Mutational analysis of a minibinder against a YdhG-like protein

The target was a YdhG-like domain-containing protein from Micrococcales.

Target sequence: MVEAKTKPSDVSPDLLIDQAEPSGRREDARVLKEIMDRVTGEEAVVWGPTMIGYGSYRYTYESGHSGEAMILGFAPRKASMSIYGLQTWAPEELLEQLGKTKLGRDCIWVGRFSSLNLEVLEELVRLAWSRRKELQAMFPGDA

Starting binder sequence: RNRRRRLRVIFRLIEMNDFGFEEDEEIEKRLDEAYEKMEKILESKDREKLRKELKEYLKEFLGGDDEFAEDYVNVILPQ

The two are predicted to dock like this:
């Protein structure tokens, strides 16, 4: 019986951003938060120690195990900005237009937002948000 | 295509629930290797072999938990 390590909390997203280093990370986090706030219409919620997430869904596996997860979000990290939830729905062509990034398993790592096309970033966020019901529907227990 | 989307979703949940999104080079390497291995398995066109190989790998990766491995396979490869 292992409890999930990343859970929603009452920690202030703005406080977490204010504590990020260096100042460029804080600037970029504020830009990304503004985009996600506007696109989603949701209040940001801190998940675990460092994740700023938007929306939630409950997932239930066929066995009956269940949990809760954010739909998309980001973490201001020391080495980069980690952005989660975008690659699931992103057309490859749009990702190619985003700018200087590294693509992980799901995560997109960004050094500085000055190297990005912010209109493309916003489109990726919008696409991911628009597919949130399909995300939940992947889980047979609650679909 | 859809399999890769589902794999990404499951790995995000594994990272969130079992590893806590920790910035640890060894954890990241383990996750990257597992993800790449499962992507390779998903290239197979033989669905019975595919489900079996994916389940066995996930079970090994998660420390032998057969029920969680099956749960993840059912999301990645819906029946």
């Amino acid at each position: 019986m292992v409890e999930a390590k990343t859970k929603p909390s009452d920690v202030s997203p703005d406080l977490l951003i204010d504590q990020a280093e260096p100042s460029g990370r804080r600037e970029d986090a504020r830009v990304l938060k503004e985009i996600m706030d506007r696109v989603t219409g949701e209040e940001a919620v801190v998940w675990g120690p460092t994740m700023i997430g938007y929306g939630s869904y409950r997932y239930t596996y066929e066995s009956g195990h269940s949990g809760e997860a954010m739909i998309l979000g980001f973490a201001p990290r020391k080495a980069s900005m980690s952005i989660y939830g975008l690659q699931t729905w992103a057309p490859e062509e749009l990702l190619e237009q985003l700018g200087k990034t590294k693509l992980g398993r799901d995560c997109i790592w960004v050094g500085r937002f000055s190297s990005l096309n912010l209109e493309v970033l916003e489109e990726l966020v919008r696409l991911a948000w628009s597919r949130r019901k399909e995300l939940q529907a992947m889980f047979p227990g609650d679909a | 295509r859809n399999r890769r989307r589902r794999l990404r979703v499951i790995f995000r949940l594994i990272e969130m629930n079992d590893f806590g999104f920790e910035e640890d080079e060894e954890i990241e390497k383990r996750l990257d290797e597992a993800y790449e291995k499962m992507e390779k398995i998903l290239e197979s066109k033989d669905r019975e072999k595919l489900r079996k190989e994916l389940k066995e790998y996930l079970k090994e990766f998660l420390g032998g938990d057969d029920e969680f491995a099956e749960d993840y396979v059912n999301v990645i490869l819906p029946q």

All structures and binding effects described here were computed rather than measured.

The first trial introduced V9R+F19M into the starting binder, the initial reference. Its Val9, in helix 1, packed against the target's Leu135, Met138 and Phe139, while Phe19 grazed target Lys5. The predicted effect was much weaker binding. No reliable complex emerged, possibly because a long, charged arginine suited this hydrophobic patch poorly.

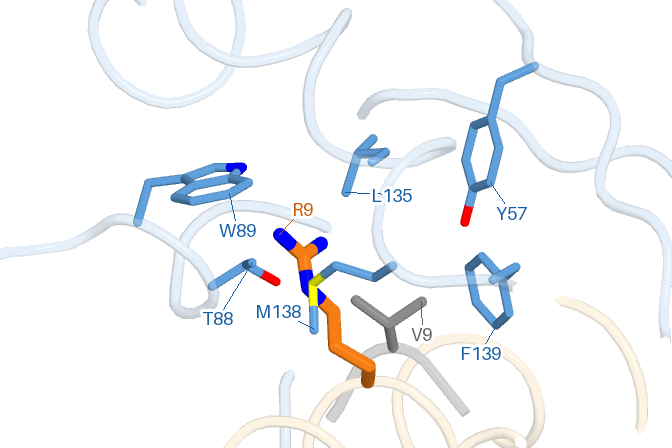
V9R near target Leu135, Met138 and Phe139, with the old side chain gray, the new one orange and target residues blue. Only one of the repeated predictions is pictured each time, with dashes for its possible hydrogen bonds; the text follows the consensus of the predictions, so the two can differ.

In the R12Q+D66A variant, which removed a salt bridge from Arg12 to the target's Asp106 and an aspartate without lasting target contacts, the modelled interaction was strengthened. This became the reference. Gln12 lightly touched target Met70, Tyr84, Gly85 and Asp106, Ala66 stayed clear, and the binder's Phe21 gained packing against Met70. The salt bridge appeared dispensable, although the contacts did not clearly explain the gain.

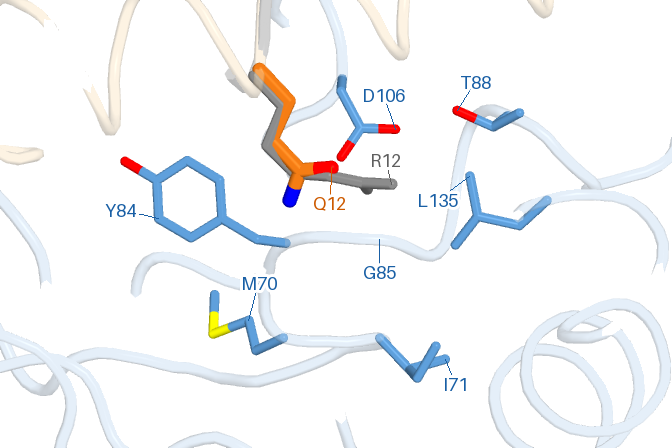
R12Q near target Met70, Tyr84, Gly85 and Asp106.

E28D+Y35H altered helix 2, where Glu28 formed a salt bridge with the target's Arg105 and Tyr35 packed against it. For predicted binding, the pair was highly detrimental. Both interactions survived, but the binder's Asn17 lost its hydrogen bond to Tyr59, and Phe21 left Met51 and Met70. The smaller side chains may have shifted the binder's seating.

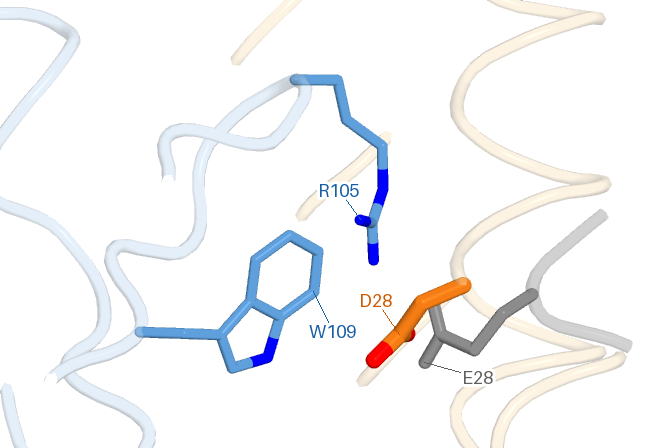
E28D near target Arg105 and Trp109.

E23K+F68Y changed the loop residue Glu23, which lay against target Arg77, and Phe68 of helix 4, which lay against Val2 and His65. These mutations largely spared predicted affinity, and the reference stood. Tyr68 retained His65 and hydrogen-bonded to the target's Met1 backbone, perhaps offsetting repulsion between Lys23 and target Arg105.

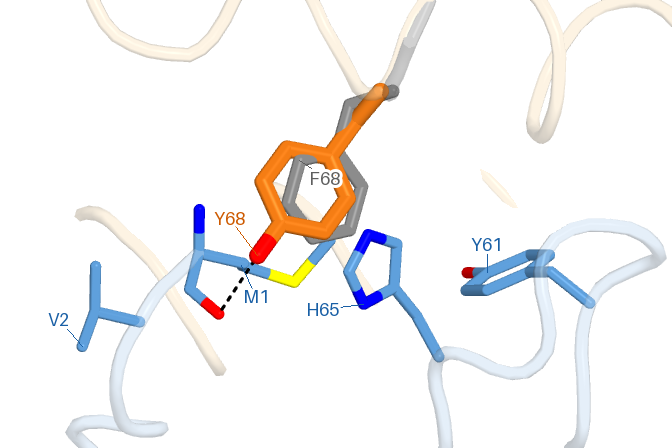
F68Y near target Met1, Val2, Tyr61 and His65.

E23I+F68G replaced the same partners of target Arg77, Val2 and His65. The expected effect was far weaker binding. The binder docked differently, with Ile23 against target Lys102 and Trp109 and Gly68 making no stable contact. Glycine offered no ring for packing and may also have destabilized helix 4.

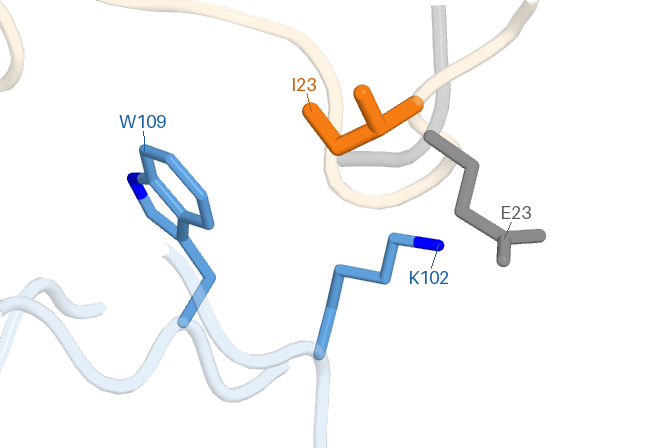
E23I near target Lys102 and Trp109, with the old binder superposed on the new pose.

M16P+F68L again changed Phe68, together with Met16 of helix 1, which hydrogen-bonded through its backbone to target Thr6 and packed against Thr6, Trp47 and Ala69. The modelled interaction was greatly weakened. Pro16 lost these contacts, and Leu68 only brushed target Tyr61 and His65. Proline, lacking an amide hydrogen, probably distorted the backbone that engaged Thr6.

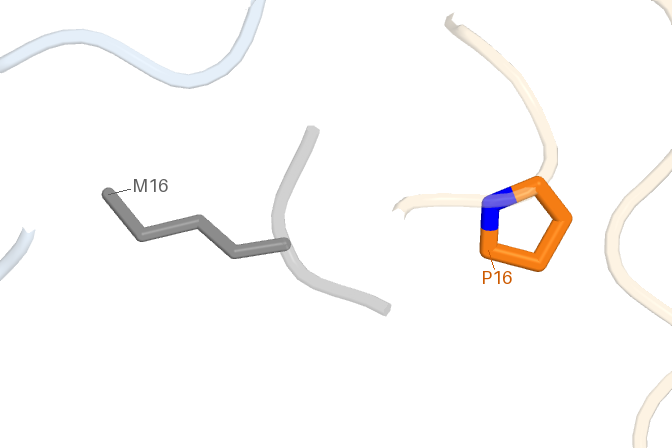
M16P, with the old binder superposed on the new pose and no target residue close enough to draw.

F21W+L31E changed Leu31, which rested on target Arg105, and the loop residue Phe21, which packed against Thr6, Met51, Met70 and Tyr84 and made a backbone hydrogen bond to Arg77. The combination was predicted to be detrimental. Glu31 formed a salt bridge with Arg105, but Trp21 lay against Pro49, Met51 and Arg77 without the hydrogen bond, suggesting that the indole was too large for the original pocket.

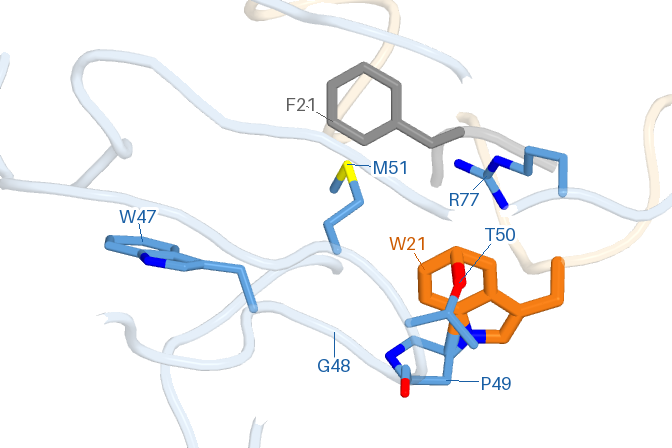
F21W near target Pro49, Met51 and Arg77, with the old binder superposed on the new pose.

The L31F+Y72Q mutations, at residues packing against target Arg105 and Tyr61 respectively, left predicted affinity about unchanged and were not retained. Phe31 still covered Arg105, and Gln72 both packed against and hydrogen-bonded to Tyr61. Keeping the same partners may have explained the tolerance.

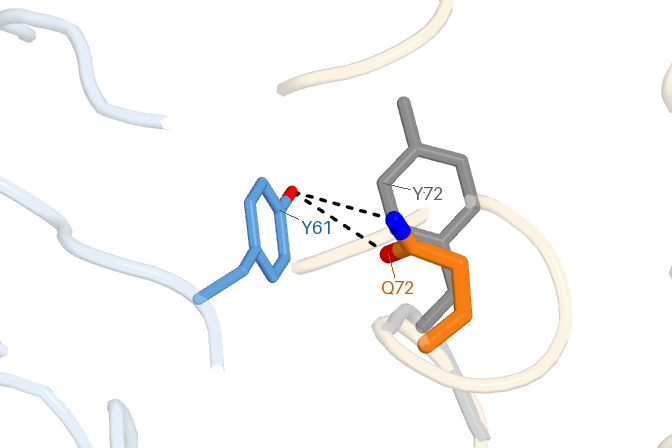
Y72Q beside target Tyr61.

R5K+F11M altered helix 1. Phe11 touched target Arg105, while Arg5 packed against Thr88 and Trp89, hydrogen-bonded to the Thr88 backbone and lay near the like-charged Arg131. Binding was predicted to become stronger, and this variant became the reference. Both new residues kept the packing, and the binder's Lys5 lost the hydrogen bond but avoided Arg131. Elsewhere, the binder's Arg8 and Glu23 gained hydrogen bonds to the backbones of Gly104 and Ala79, and Glu15 packed against Tyr84. Reduced repulsion may have helped, but neither mutation was tested alone.

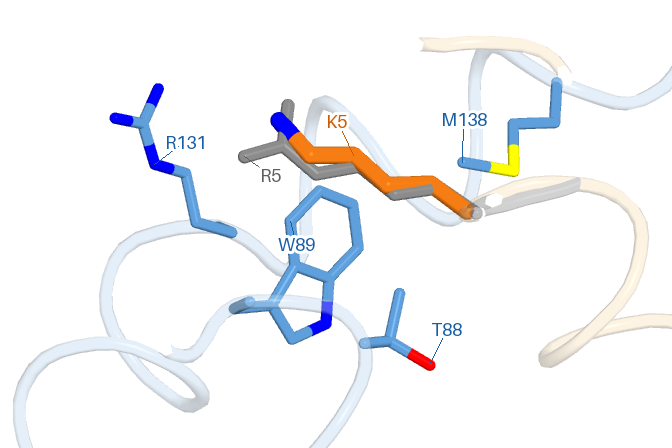
R5K near target Thr88, Trp89 and Arg131.

In K5H+F21T, which replaced the lysine on target Thr88 and Trp89 and the ring in the Met51 pocket, the modelled interaction was weakened. His5 kept its packing and hydrogen-bonded to the Thr88 backbone. Thr21 no longer reached Met70 or Tyr84, and the binder's Glu15 also lost Tyr84, consistent with an underfilled pocket.

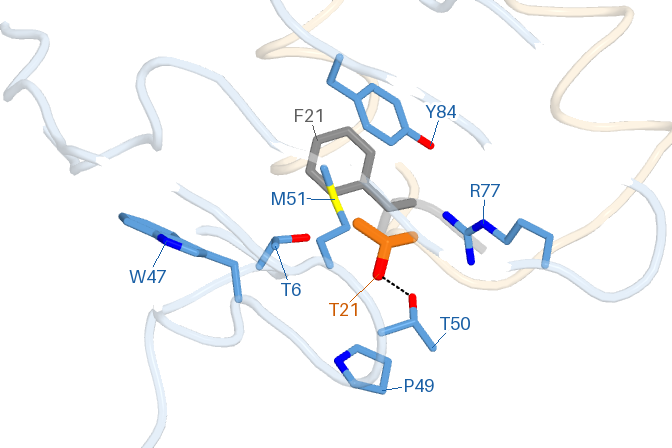
F21T near target Thr6, Met51, Arg77 and Tyr84.

V9A+D71E changed Val9, on the target's hydrophobic patch, and Asp71 of helix 4, which packed against Tyr61 and hydrogen-bonded to Ser63. For predicted binding, this was unfavorable. Ala9 reached only Phe139. Glu71 added a hydrogen bond to His65, but the binder's Phe68 and Val75 lost Tyr61. Reduced nonpolar packing plausibly outweighed the polar gains.

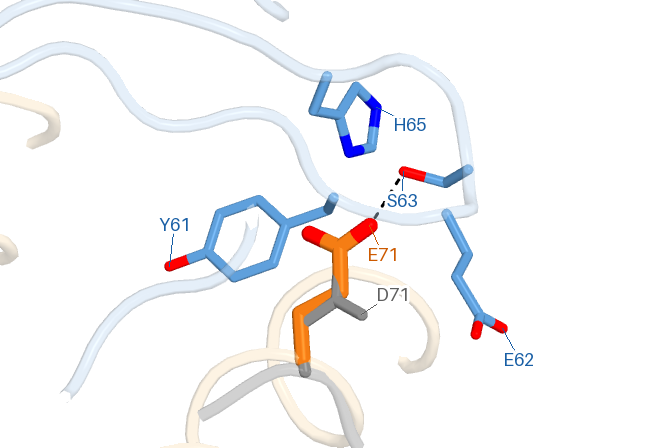
D71E near target Tyr61, Ser63 and His65.

E23Y+E28L removed Glu28, paired with target Arg105, and Glu23, which now packed against Arg77 and Lys78 and hydrogen-bonded to the backbones of Lys78 and Ala79. The mutations compromised predicted affinity. Both new residues packed against target Trp109, and Tyr23 also against Arg77 and Ala79, which apparently did not compensate for the lost polar interactions.

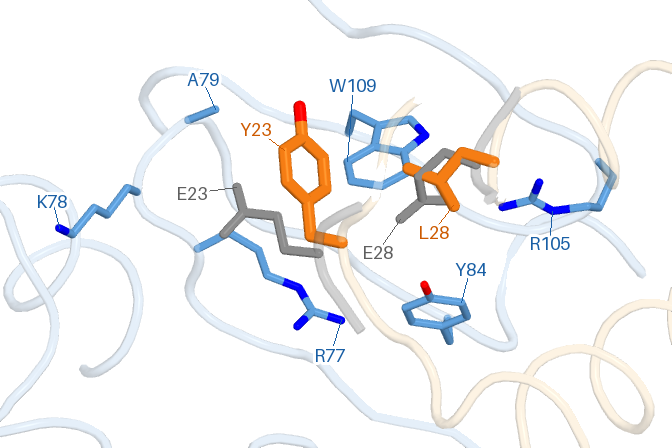
E23Y+E28L near target Arg77, Ala79, Arg105 and Trp109.

E23V+L31R replaced that loop glutamate and the leucine on target Arg105. Binding was predicted to become much weaker. Val23 made no lasting contact, and although Arg31 paired with target Asp106, the binder's Arg8 lost its hydrogen bonds to Gln87 and Gly104. A positive charge near Arg105 may have rearranged this region.

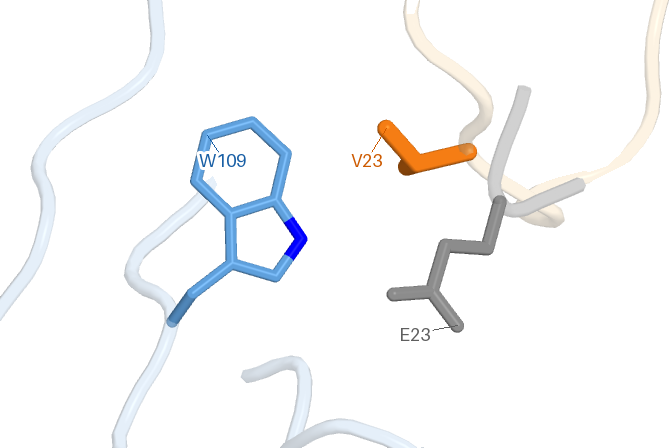
E23V near target Trp109, with the old binder superposed on the new pose.

In E23L+N74D, which changed Glu23 at the target's Arg77 loop and Asn74, hydrogen-bonded to target Glu62, the computed interaction was weakened. Leu23 only skimmed Tyr84 and Arg105, and Asp74 scarcely met Glu62, perhaps through charge repulsion. The binder's Met16 and Asn17 also lost their backbone pairing with target Thr6 and Lys5.

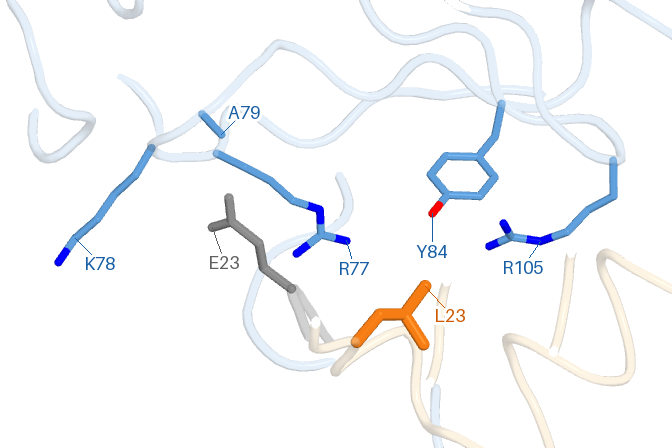
E23L near target Arg77, Tyr84 and Arg105.

R8N+F21A shortened the pocket-filling Phe21 and Arg8, which hydrogen-bonded to target Gln87 and the backbones of Gly104 and Arg105. As far as predicted binding went, this was detrimental. Asn8 reached only Arg105, while Ala21 kept its backbone bond to Arg77 but packed only against Met51. Either loss of reach could have been responsible.

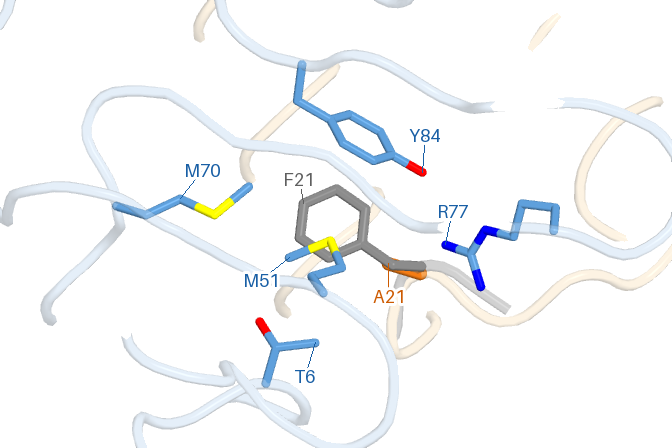
F21A near target Met51, Met70, Arg77 and Tyr84.

The Q12M+E23M mutations, replacing the glutamine that grazed target Met70 and Tyr84 and the glutamate bonded to Lys78 and Ala79, lowered predicted affinity. Met12 packed against Met70 and Tyr84, but Met23 made only glancing contacts. The lost hydrogen bonds may have mattered more than the added packing.

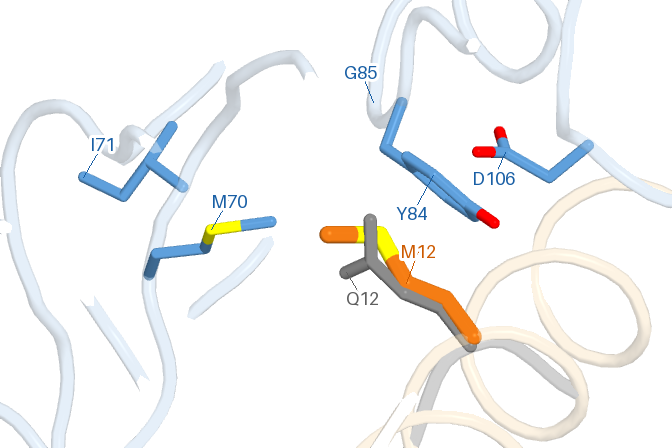
Q12M near target Met70 and Tyr84.

M16E+L31A changed Met16, seated on target Thr6 and Ala69, and Leu31, on Arg105. The expected effect was far weaker binding. No dependable binding mode was found. As with proline, nonpolar packing at position 16 was presumably lost, here with the added cost of burying a charge.

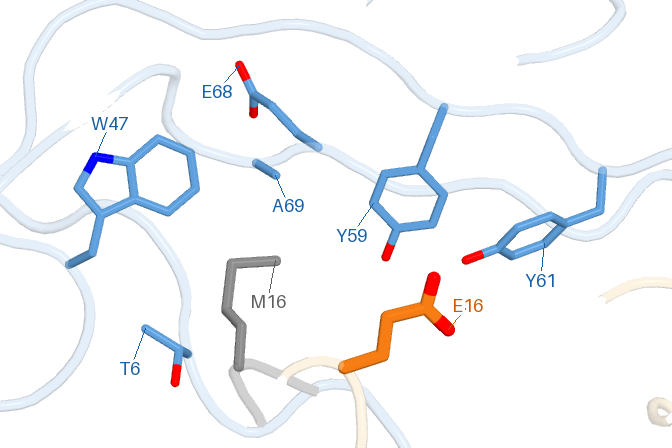
M16E near target Thr6, Trp47 and Ala69, with the variant superposed on the earlier design's pose.

In R6Q+E23T, which replaced Arg6, lying against target Met138, and Glu23 at the Arg77 loop, the modelled interaction was weakened. Gln6 preserved the Met138 contact, whereas Thr23 merely brushed Arg77, making position 23 the likelier cause.

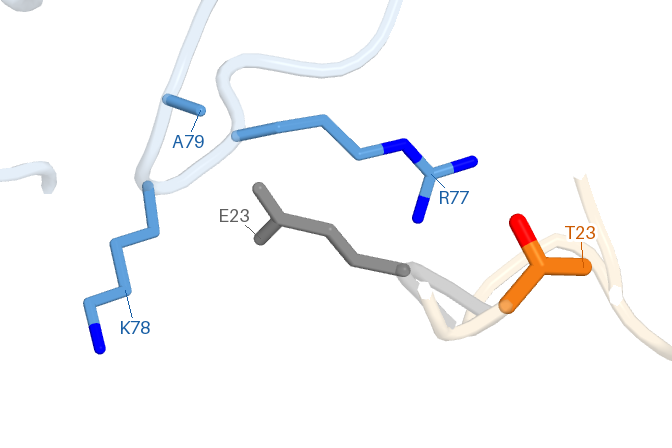
E23T near target Arg77, Lys78 and Ala79.

The best design overall was therefore R5K+F11M+R12Q+D66A, which had a confidently modelled interface and was predicted to bind better than the starting binder.

Final binder sequence: RNRRKRLRVIMQLIEMNDFGFEEDEEIEKRLDEAYEKMEKILESKDREKLRKELKEYLKEFLGGDAEFAEDYVNVILPQ

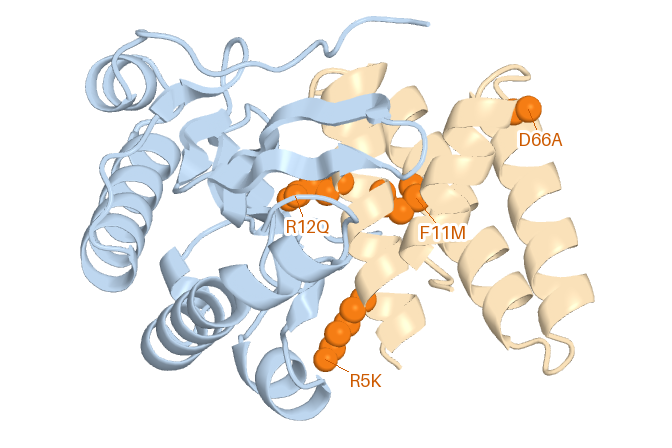
The final complex, with the target pale blue, the binder pale orange and side chains differing from the start as orange spheres.

With the caveat that mutations were always tested in pairs, the predictions favored well-fitted nonpolar side chains on the binder: valine at position 9 against the target's Leu135, Met138 and Phe139, methionine at 16 with its backbone paired to Thr6, and phenylalanine at 21 among Met51, Met70 and Tyr84. They also favored an aromatic ring at 68 beside target His65, Arg8 reaching Gln87, and Glu28 and Tyr35 around Arg105. Glutamate was preferred at 23, where lysine was tolerated in an earlier reference but every uncharged replacement accompanied a decline. The binder's Lys5, Met11, Gln12 and Ala66 belonged to the favorable pairs, while Phe31 and Gln72 were accommodated. The changes to avoid were charges at 9 or 16, proline at 16, glycine at 68, a larger or smaller residue at 21, and probably charges matching nearby target residues, such as Arg31 near Arg105 or Asp74 beside Glu62.